Biochemist: The target is an EF-hand domain-containing protein from a Deltaproteobacteria bacterium, possibly just one domain of it.

Its sequence is: MSIIDLTNMAMEDTFEATILPKGEEAKLRLINIVTGTDKNNEAYMMPFFESVDDPYCKEFGDYLPLPNSDMSPKKLNDSKNRINSFLAAFDIDGSKEIVIEEVRGNEGWAILGIGTDQSDQPVNKISRYSSGQ

The starting minibinder, 67 residues long, is: QSPEEDERDADLMIEMYLLLRDMALQGVRKADVKAVGDALEAKHDLLASAPIMKGLTDEGVFAPGDQ

Structure prediction before any mutation:
Amino acid sequence: MSIIDLTNMAMEDTFEATILPKGEEAKLRLINIVTGTDKNNEAYMMPFFESVDDPYCKEFGDYLPLPNSDMSPKKLNDSKNRINSFLAAFDIDGSKEIVIEEVRGNEGWAILGIGTDQSDQPVNKISRYSSGQ
Amino acid sequence: QSPEEDERDADLMIEMYLLLRDMALQGVRKADVKAVGDALEAKHDLLASAPIMKGLTDEGVFAPGDQ
Repeated sequence: MSIIDLTNMAMEDTFEATILPKGEEAKLRLINIVTGTDKNNEAYMMPFFESVDDPYCKEFGDYLPLPNSDMSPKKLNDSKNRINSFLAAFDIDGSKEIVIEEVRGNEGWAILGIGTDQSDQPVNKISRYSSGQ
Repeated sequence: QSPEEDERDADLMIEMYLLLRDMALQGVRKADVKAVGDALEAKHDLLASAPIMKGLTDEGVFAPGDQ
């Protein structure tokens, strides 16, 4: 006879993933940066983050189109400003080639928002990167 | 393409990474994670899943020797 015994496993001691508050600064750790090209062959990077202070917080990311000559002047400026803010927040030197494995684990601050995923569940997003902590 | 469609596409790419990463962290073999990525790419008309698979491999979330 096979049995399953859960009596010593504290099965009611569970938790749900945390979503950090909208509009507040949060300390983040950079998990990874993914780079690629979109369906129009335009380059992007996607940094991904975890909360330094809340291990139960769901990971989340950002999507950063890289500057290119086809962008309008406003779009180009917005791209550069958001990227520069990201690099500064996470102590990444943008004046030379960025080696992703060397910057994994870097910490930085950002103001967070809350969006919804494709399952209509809440997920944090980057409202803006913080300029100094 | 409209700003709303661009934001939706970006959100889908972010969600794809997080889904495939969760699978890898749970011990799903790299080939099976890639198969899911390829299926999502085909179903949603997303760009290639290859950048995500490279990023996950470089992060080190797959078991040693998993090709």

What does the site look like?

Structural biologist: It is mostly strands with neighbouring loops. The binder's first helix lies across the target's M46, F48 and Y63, while its third helix meets target N32 and G36. The structures are all computed, so every effect on binding is a prediction rather than a measurement.

Biochemist: Call the best design so far the template. The first candidate is L18Y, in helix 1, where leucine rests against target F48 and E59. Which way does it push binding?

Structural biologist: Sharply downward, in the prediction. No reliable pose emerges; tyrosine may be too bulky here.

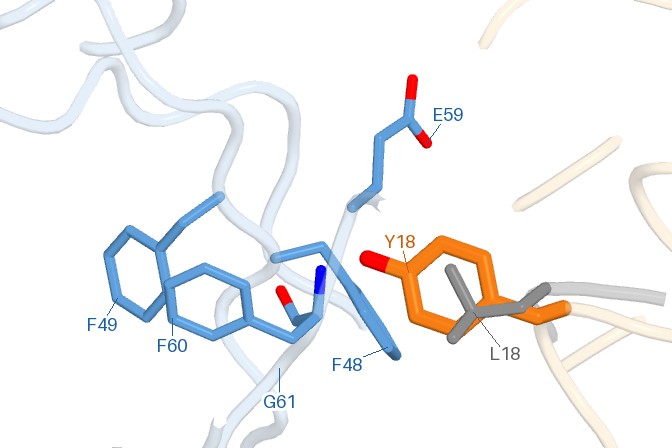
L18Y beside target F48, E59 and F60, with the old side chain gray, the new one orange and target residues blue. Only one of the repeated predictions is pictured each time, with dashes for its possible hydrogen bonds; the text follows the consensus of the predictions, so the two can differ.

Biochemist: L56E changes a helix 3 leucine with no stable target contact. True or false: it costs binding.

Structural biologist: True, predicted binding falls. Glutamate finds no steady partner either, but the pose shifts and binder E15 loses its hydrogen bond to target Q118. The leucine may support the binder's own fold.

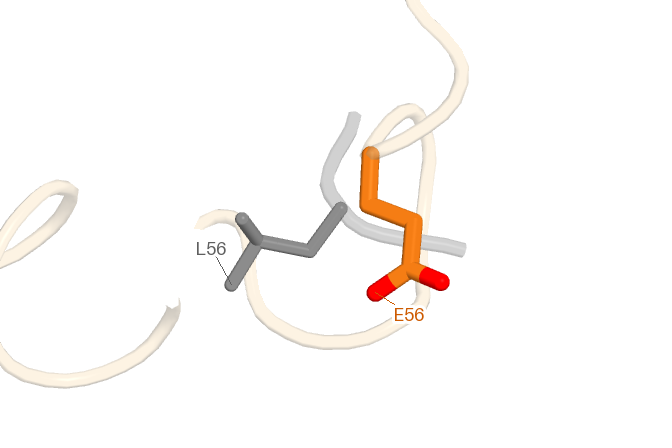
L56E, with the old binder overlaid on the new pose and no target residue near enough to draw.

Biochemist: Y17I+L18Y replaces L18 again, along with a tyrosine that hydrogen-bonds to target N32 and touches V34 and F48. Where does it stand against the template?

Structural biologist: Far behind in predicted binding, with no dependable pose. L18Y alone does similar damage, so the effect of Y17I is unclear.

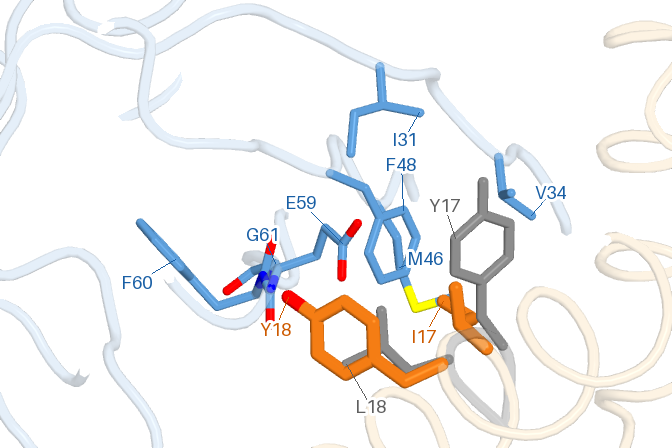
Y17I+L18Y overlaid on the earlier pose, near target V34, F48 and E59.

Biochemist: Y17F+L47N removes that tyrosine's hydroxyl and replaces a loop leucine that grazes target K39. Should it count as a gain of binding?

Structural biologist: Yes, a large predicted gain, and it becomes the template. F17 rests against target N32, V34 and F48, while N47 hydrogen-bonds to the backbone of target T37 and D38. Binder D45 also gains a salt bridge to target K39. A better-seated loop may help, though neither edit is isolated.

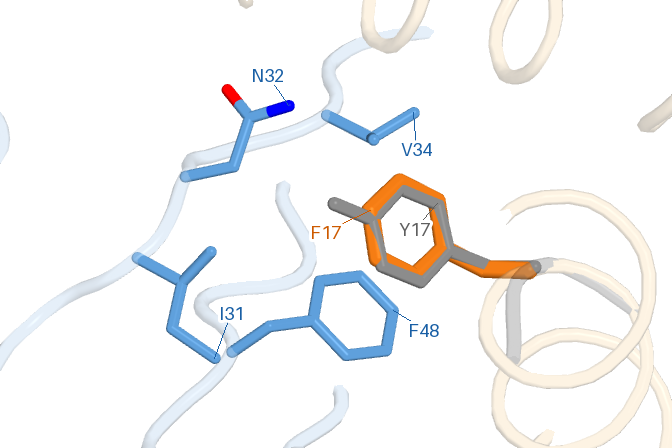
Y17F beside target I31, N32, V34 and F48.

Biochemist: In E7Q+D58Y, the old residues only brush the target, E7 at K125 and D58 at R104. Is this a weaker binder?

Structural biologist: Yes, much weaker as modelled. Q7 has no steady contact, Y58 leans on target I100 and E101, and binder N47 loses its bond to target D38. The acids may offer useful attraction to those basic residues, but either edit could be responsible.

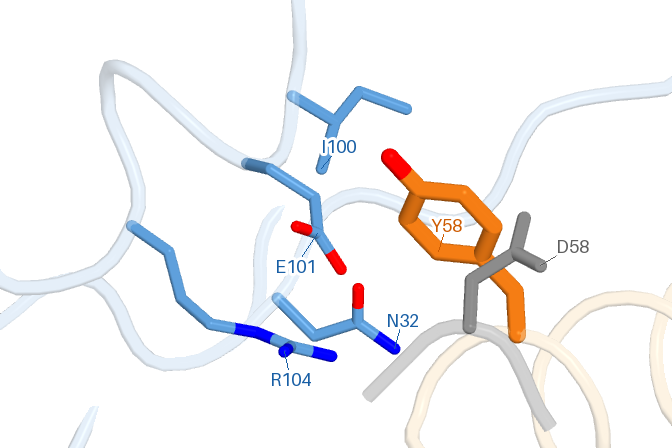
D58Y beside target N32, I100, E101 and R104.

Biochemist: Q1E+I14Y changes the terminal glutamine, which hydrogen-bonds to target K39, and a helix 1 isoleucine nestled against target F48, G61, D62 and Y63. Does it bind better?

Structural biologist: No, it is predicted to be far worse, without a trustworthy pose. Glycine leaves the target's strand open to close packing, which a large ring might spoil, although Q1E may contribute.

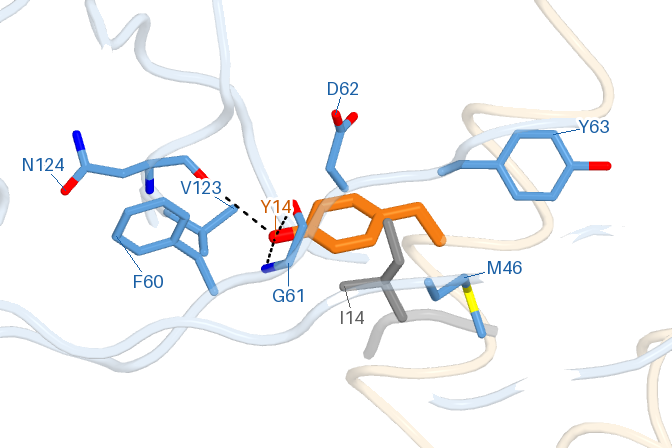
I14Y near target M46, G61, D62 and Y63.

Biochemist: I14L+D45M alters that same isoleucine and the loop aspartate paired with target K39. In which direction does binding move?

Structural biologist: Steeply downward in the prediction, with no convincing pose. Methionine cannot form the salt bridge, and leucine branches differently from isoleucine; either could matter.

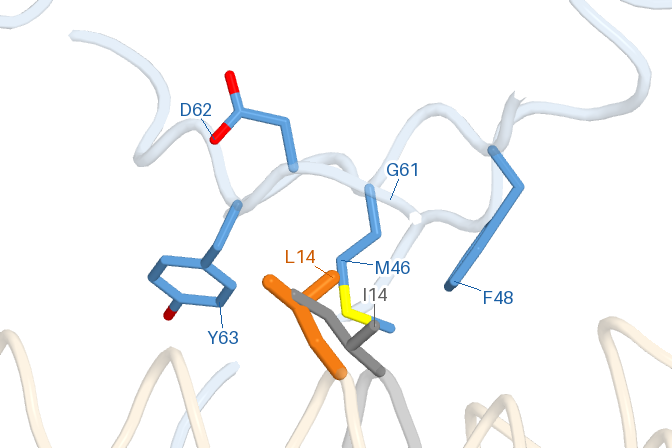
I14L beside target F48, G61, D62 and Y63.

Biochemist: L18I reshapes the side chain touching target F48 and E59. True or false: binding is lost.

Structural biologist: True, and the computed loss is large. I18 keeps target F48 but loses target E59, and contacts rearrange along helix 1. Branching nearer the backbone probably fits poorly here.

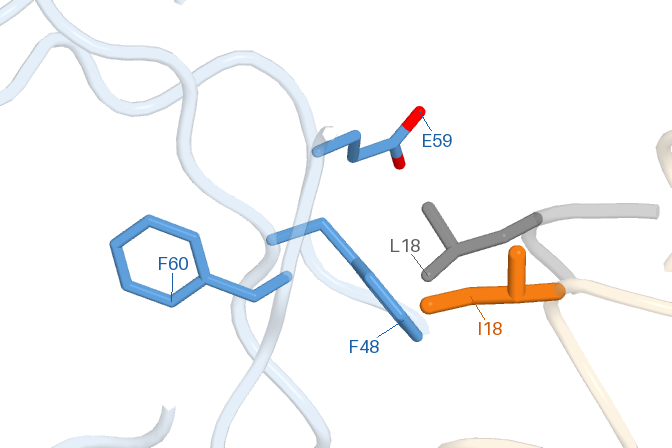
L18I beside target F48, E59 and F60.

Biochemist: L56F enlarges a leucine that now just skims target N32. Where does this candidate stand?

Structural biologist: Far behind the template in modelled binding. F56 has no lasting target contact, while binder L12 and M13 lose target Q118 and M46, respectively. Since glutamate also hurts, leucine's shape may help position the helices.

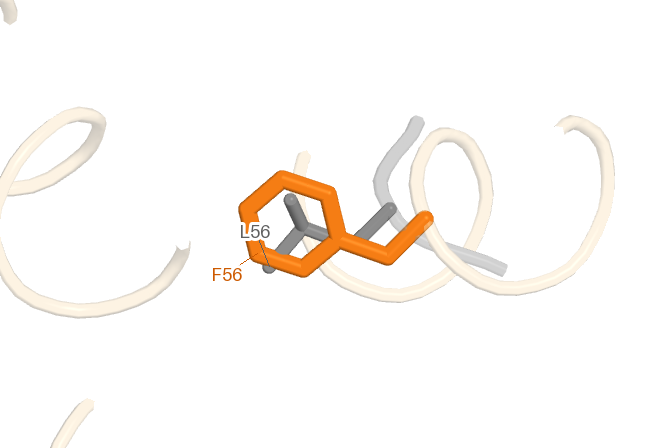
L56F, with the old binder overlaid on the new pose and no target residue within drawing range.

Biochemist: D6R reverses a charge early in helix 1, where aspartate has no steady target partner. Should it be classed as a gain or a loss?

Structural biologist: A predicted gain, and D6R joins the template. Arginine forms salt bridges with target D38 and E42 and touches N40. Pairing with that acidic patch apparently outweighs the nearby positive charge of target K75.

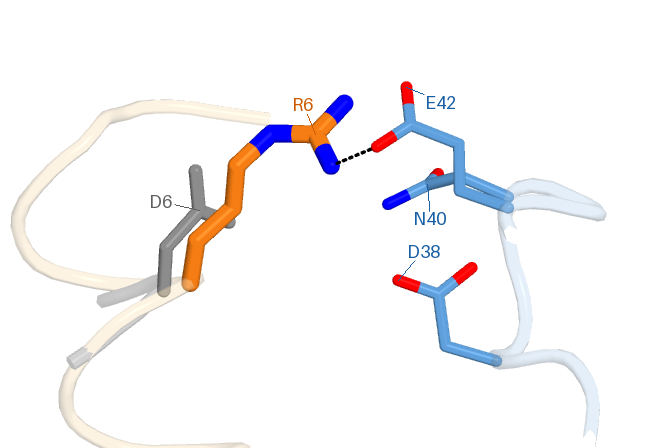
D6R beside target D38, N40 and E42.

Biochemist: R6E+R21S replaces that arginine and another in helix 1, which touches target I31 and pairs with target E59. Does this weaken binding?

Structural biologist: Yes, greatly, by prediction. E6 bridges to target K75 instead of the acidic patch, and S21 holds no steady contact. Giving up both arginines' salt bridges likely hurts, in unknown shares.

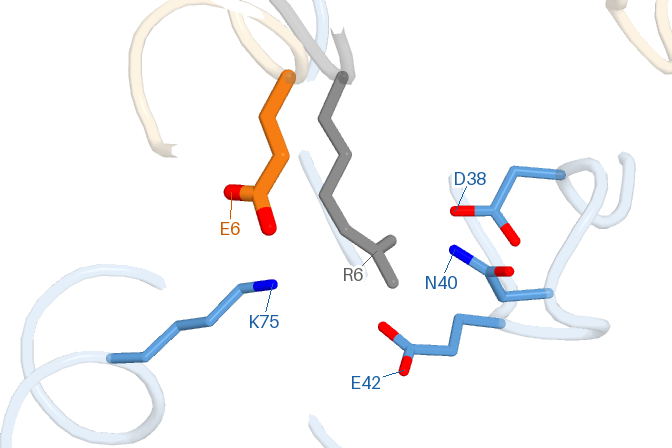
R6E beside target D38, N40, E42 and K75.

Biochemist: D58E lengthens a helix 3 residue that makes a backbone hydrogen bond to target R104. Is binding better with it?

Structural biologist: No, it is expected to be about the same, so the template stays. The bond persists, plausibly because a backbone contact depends little on side-chain length.

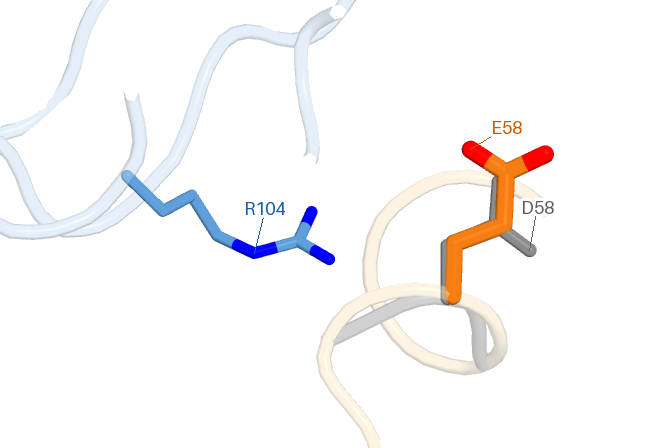
D58E beside target R104.

Biochemist: F17L+N47A replaces the ring lying on target V34 and F48, and the asparagine that bonds to target T37 and touches D38 and K39. Which way does binding go?

Structural biologist: Essentially nowhere in the prediction, and neither edit is kept. L17 covers target V34, M46 and F48, while A47 still touches target D38 and K39 without the hydrogen bond. Both ring and bond seem dispensable, unless the edits offset each other.

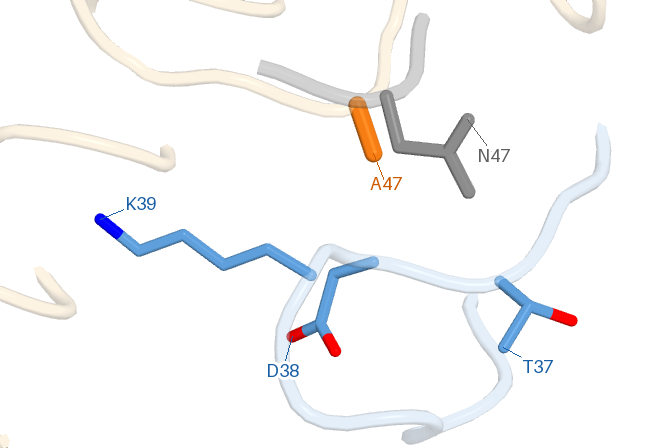
N47A beside target T37, D38 and K39.

Biochemist: E15D shortens a helix 1 acid that sits near target D117 and hydrogen-bonds to the backbone of target Q118. True or false: it sacrifices some binding.

Structural biologist: False; predicted binding holds about level, and the template keeps E15. Aspartate touches both residues and preserves the bond, so either length seems adequate.

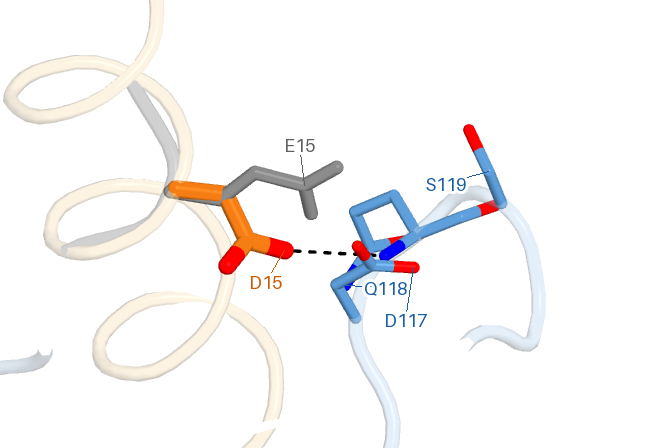
E15D beside target D117, Q118 and S119.

Biochemist: M13L changes a helix 1 methionine lying against target M46 and Y63. How does it compare with the template?

Structural biologist: It falls behind in predicted binding. Leucine keeps both partners and adds target Y44, so the contacts don't explain the loss.

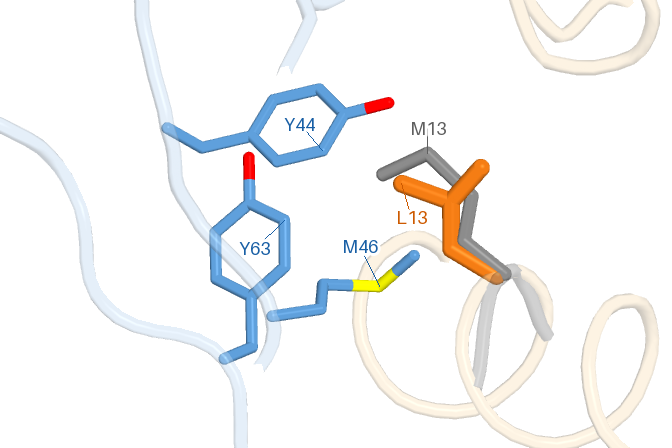
M13L beside target Y44, M46 and Y63.

Biochemist: F17Y+P51A returns a hydroxyl to the ring on target V34 and F48, and replaces a helix 3 proline resting on target G36. Should this be considered a stronger binder?

Structural biologist: Yes, it gains predicted binding and becomes the template. Y17 hydrogen-bonds to target N32 again, and A51 lightly brushes target V34, T35, G36 and Y44. The bond may help, as may alanine's preference for helices, but their effects can't be separated.

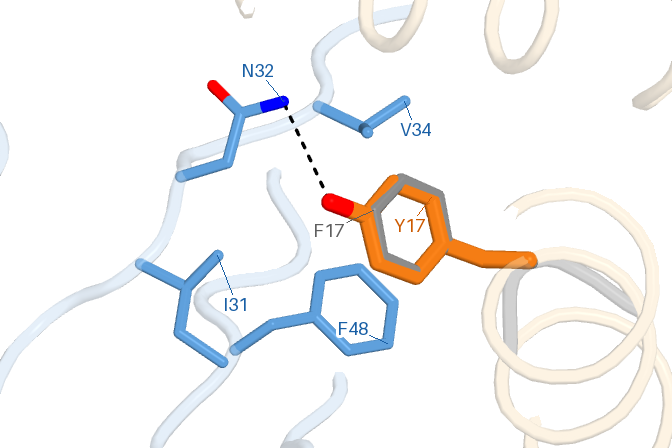
F17Y beside target I31, N32, V34 and F48.

Biochemist: R8T+I14W changes a helix 1 arginine that scarcely reaches target Q118, and the isoleucine over target F48, G61, D62 and Y63. Does it make the binder weaker?

Structural biologist: Yes, far weaker as computed. T8 has no stable contact, and W14 reaches target F60 and V123 but loses Y63. Every candidate replacing I14 fares badly, suggesting a shape-specific fit, though each carries a second edit.

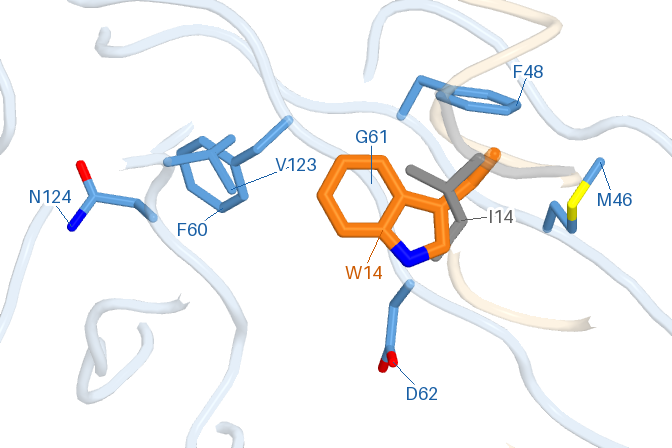
I14W beside target F48, F60, G61, D62 and V123.

Biochemist: L18I+E59D changes the leucine now touching target F48, E59 and F60, and the binder's own E59 in helix 3, which hydrogen-bonds to target N32. Does it bind better?

Structural biologist: No, the prediction is worse. I18 loses target E59, while D59 trades its hydrogen bond for a salt bridge to target R104, and binder D58 loses its bond there. L18I hurts on its own, making it the likelier cause.

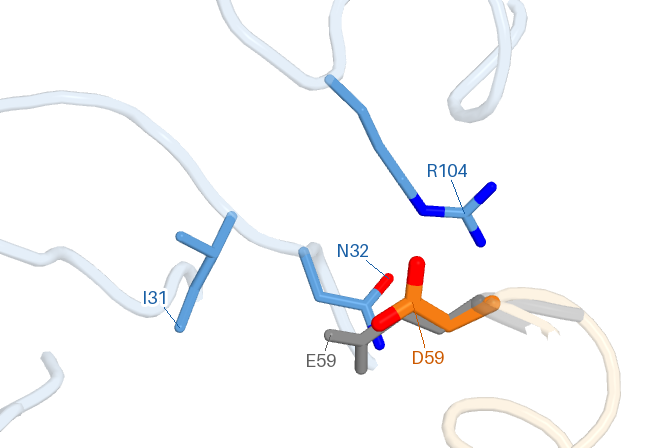
Binder E59D beside target I31, N32 and R104.

Biochemist: Which design comes out best overall?

Structural biologist: The one carrying D6R+L47N+P51A, with tyrosine back at position 17. Its interface is confidently modelled, and its predicted binding is far better than the starting design's.

Its sequence is: QSPEERERDADLMIEMYLLLRDMALQGVRKADVKAVGDALEAKHDLNASAAIMKGLTDEGVFAPGDQ

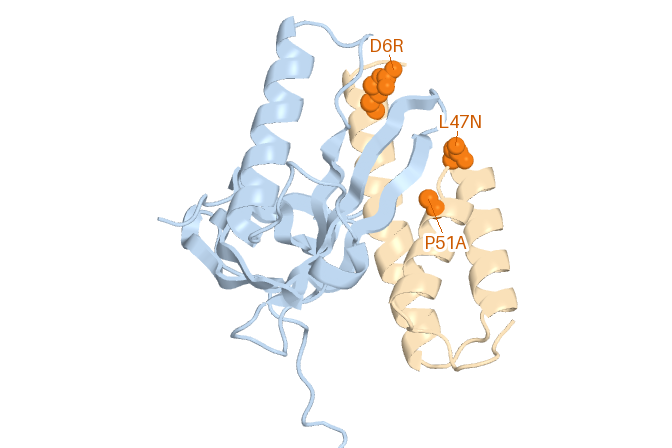
The final complex, with the target pale blue, the binder pale orange and side chains that differ from the start as orange spheres.

Biochemist: So what does this target want from a binder?

Structural biologist: The predictions favor a closely fitted hydrophobic face on helix 1: M13 on target M46 and Y63, I14 over target F48 and G61 through Y63, and L18 on target F48, E59 and F60. Position 17 should cover target V34 and F48. Phenylalanine or leucine can serve, while tyrosine also bonds to target N32.

Around that core, they favor arginine at binder position 6, facing target E42, and a compact residue such as asparagine or alanine at 47, with binder D45 paired to target K39. Either acid suits binder positions 15 and 58, where the hydrogen bonds involve backbone atoms.

They disfavor tyrosine or isoleucine at binder position 18, leucine at 13, and glutamate or phenylalanine at 56, even though that position hardly meets the target. Replacing the binder's I14, its R6 and R21 together, or its E7 and D58 with uncharged residues also looks risky, though that evidence comes from paired edits. In the core, side-chain shape appears to matter as well as hydrophobicity.